Interviewer: The target is a ThiS family protein from unclassified Deltaproteobacteria: MAEVNIQGIFGNRFLREKFILNLKEGVSIKEVFSKIDSHLKIKFFKKNLKGLSGGIVILVNGQPVRSPSESDISIKDDDQISILRVIAGG

The starting antibody Fv, numbered sequentially along each chain: VH: EVQLVESGGGLVQPGGSLRLSCAASGLTIRLYRMRWVRQAPGKGLEWVSLITLSGRTSYADSVKGRFIISRHNSKNILYLQMNSLRAEDTAVYFCARSYMAFSLDVWGQGTAVTVSA VL: DIQLTQSPSFLSASVGDRVTITCRASQGIYIALAWYQQKPGRAPKLLIYAASILQSGVPSRFSGSGSGTVFTLTISSLQPEDFATYYCQQGYSYLLTFGQGTKLEIK

This is the structural model for those sequences.
């Protein structure tokens, strides 16, 4: 089971979400974003994979993913994915 | 209301054993990374152990081979079995829930363990 | 292990003062840093996670900044309830480590 945490303003919605993904095998960040959209019943994360810049941070087990649309990272069992809108100096 | 309550602390001789319990309410412990953290008298915080969602366990080097973290999912209780106790294990023991970026957002009040001859 | 060193270890200040506490990591930890407040006989309380995000219910006079190896906690105007010990903690690794603490006392 992989853990997803979301905090901040994405599109015109404030999200503070935690949920669990049951993953039979490793999946891409793109697939995780599709699963997030399905879970929240929205059409935002998969659609905006390339547009997630400007203070948006993706952490996998505390470590950054700089270019999620180009990342080869496989999300697997016991991984924690954090998606944050971070304000510098704040 | 989310709450963690530790119990099972006390006075024990070197080489002895104790089992600590952490009862959870308002959260299901199997859905979170759960941790034990300890604080020796007048000292700082030291991470002790982790149990993951899948039940994988990890330990600080200072307790490896002596301490066992476990959980009972239907009772919603986290445990720490402490064996071969030493004076340096004297501390208040907290259970805590891991949150975003491995921060610890919910803590119990702690249970005191004193290891003394 | 990733070592965290806080400075200062002790700080004396008055109500209304601005206070800054620094945490230095022995290696880069990006933004995986949390700050805690602990009062005597109590559990630590999470103040800030991901270096700069304020935990729900924490007063806005608390703020965090930094990335990489140097991080700061700032209290913009001290209140009587802010006299406590403060800890930083890294979450870059599952092997969590804490700073040694900064005790903030009334001057």
């Amino acid at each position: 089971m992989a853990e997803v945490n979301i905090q901040g303003i994405f599109g015109n919605r404030f999200l503070r979400e935690k949920f669990i993904l049951n993953l039979k095998e490793g999946v891409s960040i793109k697939e995780v974003f599709s699963k997030i959209d399905s879970h929240l019943k929205i059409k935002f994360f998969k659609k905006n994979l390339k547009g997630l810049s400007g203070g948006i941070v993706i952490l996998v087990n505390g470590q950054p993913v700089r270019s999620p649309s180009e990342s080869d990272i496989s999300i697997k069992d016991d991984d924690q994915i954090s998606i944050l809108r971070v304000i510098a100096g704040g | 209301e989310v709450q963690l309550v530790e119990s099972g602390g006390g006075l024990v001789q070197p080489g002895g054993s104790l089992r600590l319990s952490c009862a959870a309410s308002g959260l299901t412990i199997r859905l979170y990374r759960m941790r034990w953290v300890r604080q020796a008298p007048g000292k700082g915080l030291e991470w002790v152990s982790l149990i993951t969602l899948s039940g994988r366990t990890s330990y600080a080097d200072s307790v490896k081979g002596r301490f066992i973290i476990s959980r009972h999912n239907s009772k919603n209780i986290l445990y720490l079995q402490m064996n071969s106790l030493r004076a340096e294990d004297t501390a208040v023991y907290f259970c805590a829930r891991s949150y975003m970026a491995f921060s610890l957002d919910v803590w119990g009040q702690g249970t005191a363990v004193t290891v003394s001859a | 292990d990733i070592q965290l060193t806080q400075s200062p270890s002790f700080l004396s200040a008055s109500v209304g003062d601005r206070v800054t506490i620094t945490c230095r990591a022995s290696q880069g930890i990006y933004i995986a840093l949390a700050w805690y407040q602990q009062k005597p006989g109590r559990a630590p309380k999470l103040l800030i996670y991901a270096a700069s995000i304020l935990q729900s219910g924490v007063p806005s006079r608390f703020s965090g900044s930094g990335s990489g190896t140097v991080f700061t906690l700032t209290i913009s105007s001290l209140q009587p309830e802010d006299f406590a010990t403060y800890y930083c903690q890294q979450g870059y690794s599952y092997l969590l480590t804490f700073g040694q603490g900064t005790k903030l006392e009334i001057k």

Designer: All structures here are models, so every effect on binding is a prediction, not a measurement.

Interviewer: The first step is heavy-chain Y32→W plus light-chain Y49→E. Y32 rests against target K18, and Y49 grazes target Q7.

Designer: The pair is expected to hurt. No reliable pose emerges, so the cause is unclear.

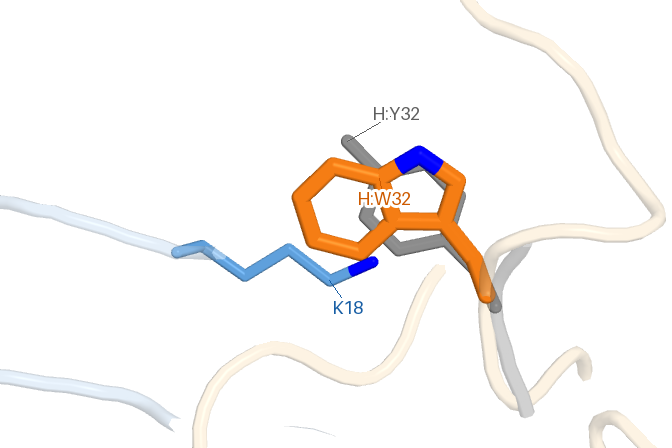
Heavy-chain Y32→W near target K18, with the old side chain gray, the new one orange and target residues blue. Dashes in these pictures mark polar contacts in a single prediction; some don't hold up in repeat predictions, and the text doesn't count them.

Interviewer: What about heavy-chain Y32→K plus light-chain S52→A, where the serine skims target V86?

Designer: The predicted effect is negative. Lysine might repel target K18, but the pose is too uncertain to tell.

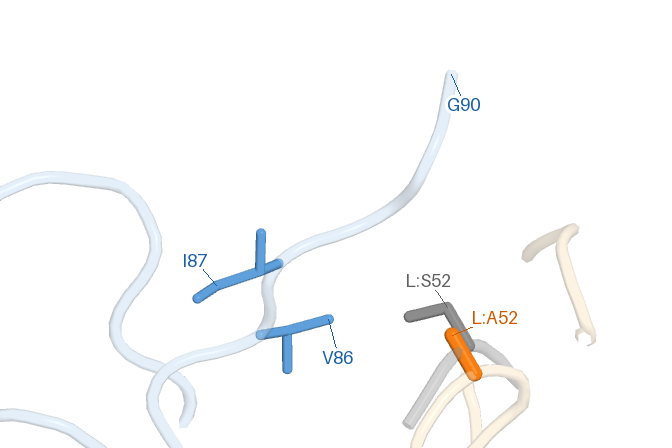
Light-chain S52→A with target V86, I87 and G90.

Interviewer: Next, light-chain S52→A joins heavy-chain L53→I + F102→Y. L53 contacts target M1, and F102 meets target N61 and Q80.

Designer: Conservative as they are, these changes are computed to be unfavorable, with no dependable geometry to explain why.

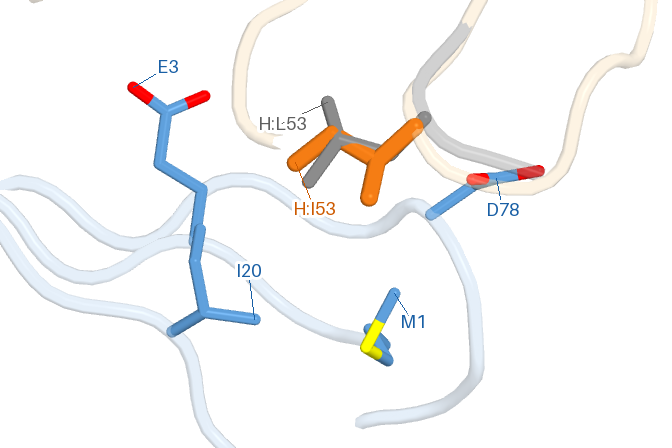
Heavy-chain L53→I with target M1, E3, I20 and D78.

Interviewer: And heavy-chain R56→K plus light-chain Q55→R + G91→N? R56 forms salt bridges with target D77 and D78, Q55 has no steady partner, and G91 brushes target N61 and G62.

Designer: That is predicted to destabilize the complex greatly, and the pose is unresolved. Lysine may bridge the aspartates less well than arginine's broad tip. The starting design remains the incumbent.

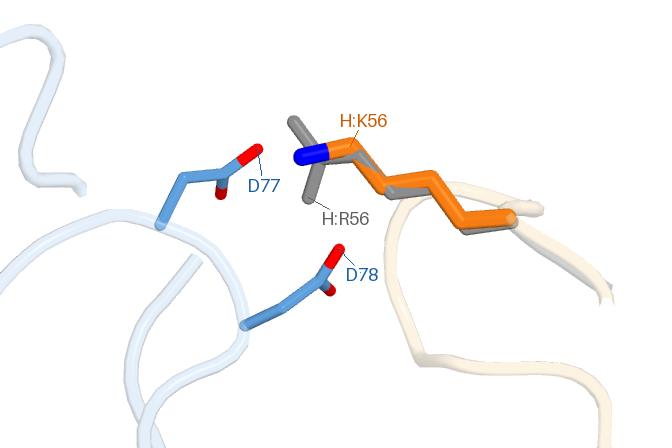
Heavy-chain R56→K with target D77 and D78.

Interviewer: Now heavy-chain Y99→W plus light-chain G91→K. Y99, in CDR-H3, makes a backbone hydrogen bond to target Q80.

Designer: This is expected to help, and becomes the incumbent. W99 keeps that bond, hydrogen-bonds to target N5 and lies against target R16 and K18, while K91 makes only glancing contact. The larger ring probably suits those long basic side chains, though its effect isn't isolated.

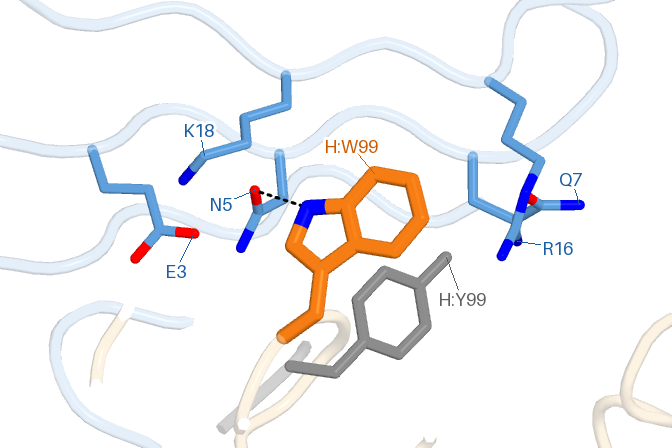
Heavy-chain Y99→W with target E3, N5, Q7, R16 and K18.

Interviewer: From there, heavy-chain Y32→N + W99→Y plus light-chain Y30→S? Y30 covers target V57, L59 and P64.

Designer: The predicted effect is negative. N32 hydrogen-bonds to target K18, but Y99 loses target N5, R16 and Q80, and S30 retains only target P64. Shrinking those rings likely leaves too much surface uncovered.

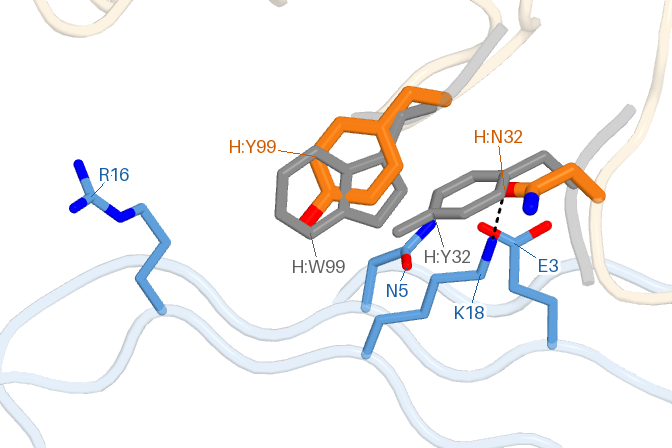
Heavy-chain W99→Y + Y32→N with target E3, N5, R16 and K18.

Interviewer: Take heavy-chain Y32→N + R33→F plus light-chain Y94→R. R33 pairs with target E3 and bonds to target D78's backbone; Y94 has no stable contact.

Designer: The combination is predicted to stabilize the complex and is the new incumbent. N32 bonds to target K18, F33 sits against target E3 and D78, and R94 finds no steady partner. Heavy-chain L53 gains contact with target A2 and a backbone bond to target D78, although heavy-chain W99 loses its bond to target N5. A closer fit may outweigh the lost salt bridge.

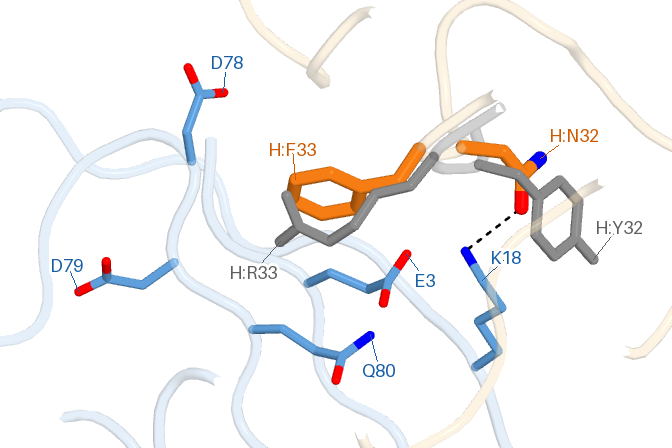
Heavy-chain R33→F + Y32→N with target E3, K18, D78, D79 and Q80.

Interviewer: Then heavy-chain L53→G + W99→F plus light-chain I53→V. L53 now nestles among target M1, A2, E3 and I20, W99 spans target N5, R16 and K18, and I53 touches target Q7 and L84.

Designer: That is expected to hurt badly. G53 and V53 hardly reach the target, and F99 keeps only the backbone bond to target Q80. Each side chain is smaller, so lost packing is the likely cause.

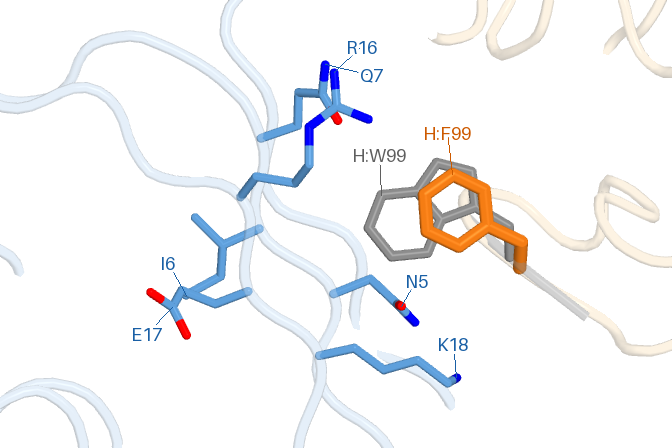
Heavy-chain W99→F with target N5, I6, Q7, R16, E17 and K18.

Interviewer: How about heavy-chain R97→L plus light-chain Y30→D? R97 sits near the similarly charged target K18, and Y30 covers the patch around target L59.

Designer: It is computed to be unfavorable. The charge clash goes and D30 forms a salt bridge with target R66, but D30 leaves target V57 and L59, and heavy-chain W99 loses target N5 and Q80. The new ion pair apparently cannot repay those losses.

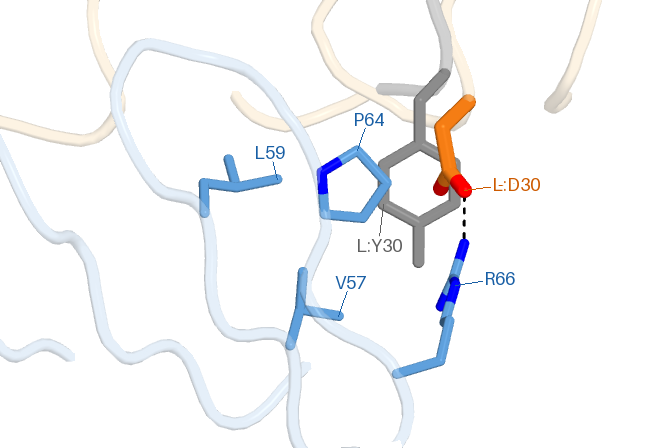
Light-chain Y30→D with target V57, L59, P64 and R66.

Interviewer: Consider heavy-chain L53→F plus light-chain Y92→L. L53 fills the site by target M1, and Y92 leans on target Q63 with a backbone hydrogen bond.

Designer: The predicted effect is strongly negative. F53 keeps leucine's partners, while L92 touches target G62 and Q63 without the bond. Heavy-chain F33, R56 and W99 lose target E3, D77 and N5 respectively, so the bulkier ring may be displacing its neighbors.

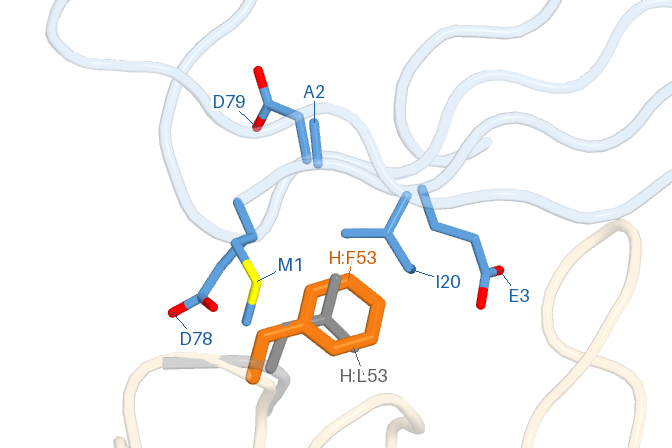
Heavy-chain L53→F with target M1, A2, E3, I20, D78 and D79.

Interviewer: Next is heavy-chain F33→Y + W99→G plus light-chain Y30→F. F33 lies on target E3 and D78, W99 on target N5, R16 and K18, and Y30 on its hydrophobic patch.

Designer: These are expected to hurt. Y33 adds a bond to target D78's backbone and F30 holds the patch, but G99 keeps only the bond to target Q80. Heavy-chain M100 also loses target I6, S82 and L84, suggesting a looser CDR-H3.

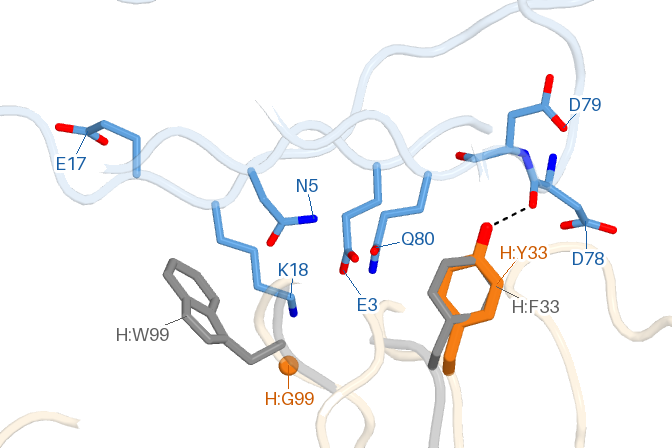
Heavy-chain W99→G + F33→Y with target E3, N5, E17, K18, D78, D79 and Q80.

Interviewer: And heavy-chain F33→H + A101→Y? F33 meets target E3 and D78, and A101's backbone bonds to target Q80 and S82.

Designer: They are predicted to destabilize the complex severely. H33 loses target E3. Y101 touches target L59, S82 and L84 but gives up the backbone bonds, perhaps because its bulk pushes the loop off the strand.

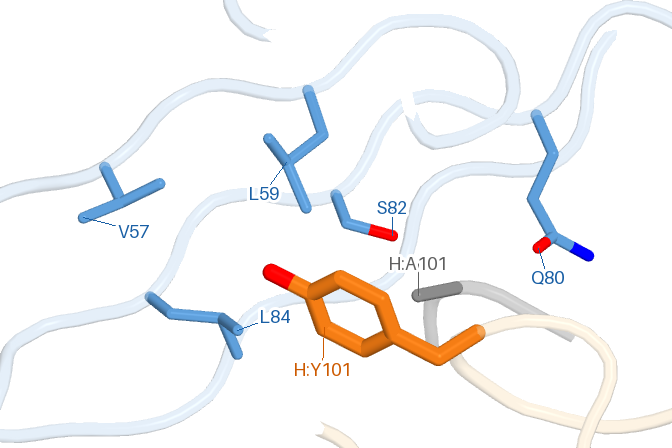
Heavy-chain A101→Y with target V57, L59, Q80, S82 and L84.

Interviewer: What of heavy-chain R30→S + L53→R + R56→P? R30 just reaches target M1, L53 is seated beside it, and R56 bridges target D77 and D78.

Designer: The set is computed to be highly unfavorable, without a trustworthy pose. Putting charge in a largely nonpolar site and removing the salt bridges are both plausible causes.

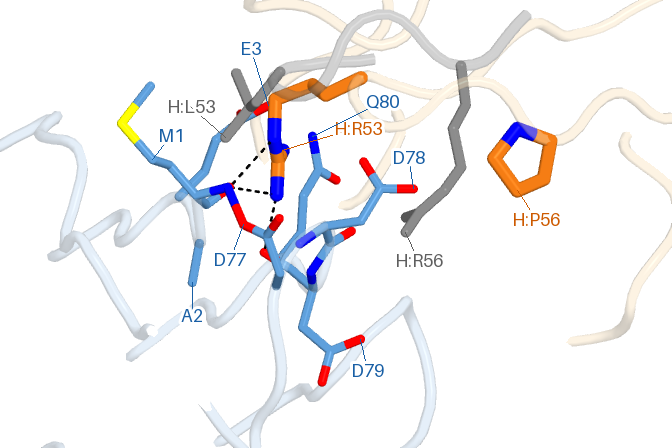
Heavy-chain L53→R + R56→P with target M1, A2, E3, D77, D78, D79 and Q80.

Interviewer: Now heavy-chain W99→G + F102→N plus light-chain Y30→F. W99 and Y30 have their usual partners, and F102 lies against target N61 and Q80, bonding to the latter through its backbone.

Designer: The predicted effect is about neutral, so the incumbent stays. G99 has little contact, F30 holds the patch, and N102 hydrogen-bonds to target Q80 and the backbone of target G62. Those bonds may offset the missing tryptophan.

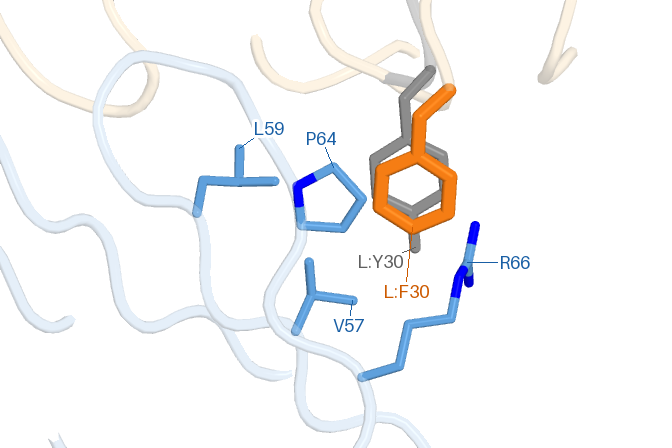
Light-chain Y30→F with target V57, L59, P64 and R66.

Interviewer: What happens with heavy-chain R97→K + S98→T? R97 is close to target K18, which S98 brushes.

Designer: The pair is expected to hurt. K97 has no steady contact and T98 skims target Q80. Heavy-chain R56 loses target D77, and light-chain Q55 loses a bond to target R16, hinting at a shift across the interface.

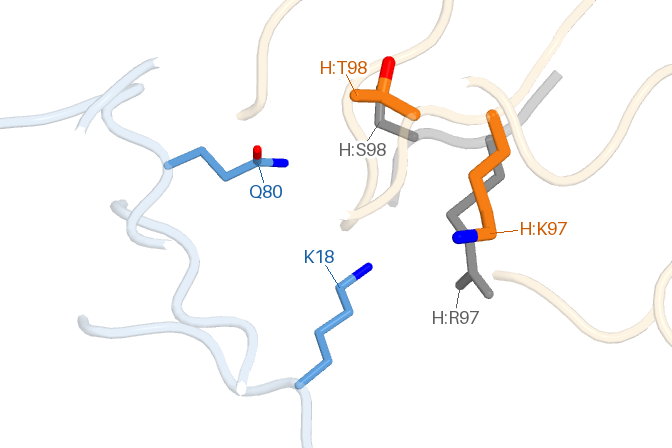
Heavy-chain R97→K + S98→T with target K18 and Q80.

Interviewer: Which design is best overall?

Designer: The incumbent carrying heavy-chain Y32→N + R33→F + Y99→W and light-chain G91→K + Y94→R. It is predicted to be far more favorable than the start, with a confidently modeled interface: VH: EVQLVESGGGLVQPGGSLRLSCAASGLTIRLNFMRWVRQAPGKGLEWVSLITLSGRTSYADSVKGRFIISRHNSKNILYLQMNSLRAEDTAVYFCARSWMAFSLDVWGQGTAVTVSA VL: DIQLTQSPSFLSASVGDRVTITCRASQGIYIALAWYQQKPGRAPKLLIYAASILQSGVPSRFSGSGSGTVFTLTISSLQPEDFATYYCQQKYSRLLTFGQGTKLEIK

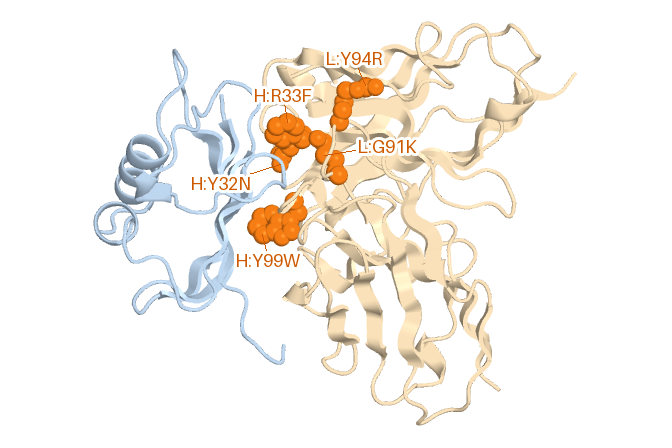
The final complex, with the target pale blue, the binder pale orange and side chains that differ from the start as orange spheres.

Interviewer: What does this target want from a binder?

Designer: Every step combines changes, so individual preferences are inferences. In the heavy chain, the predictions favor leucine at 53 against target M1 and I20, arginine at 56 for target D77 and D78, asparagine at 32 for target K18, and phenylalanine at 33 over target E3. They favor a small residue at 101, whose backbone can reach target Q80 and S82, and tryptophan at 99 beside target R16 and K18, although a design with glycine there and asparagine at 102 comes out about level.

In the light chain, they favor an aromatic at 30 over target V57, L59 and P64, isoleucine at 53 by target L84, and tyrosine at 92 against target Q63. They argue against replacing heavy-chain L53 or R56, crowding heavy-chain 101, or trading hydrophobic coverage for a salt bridge.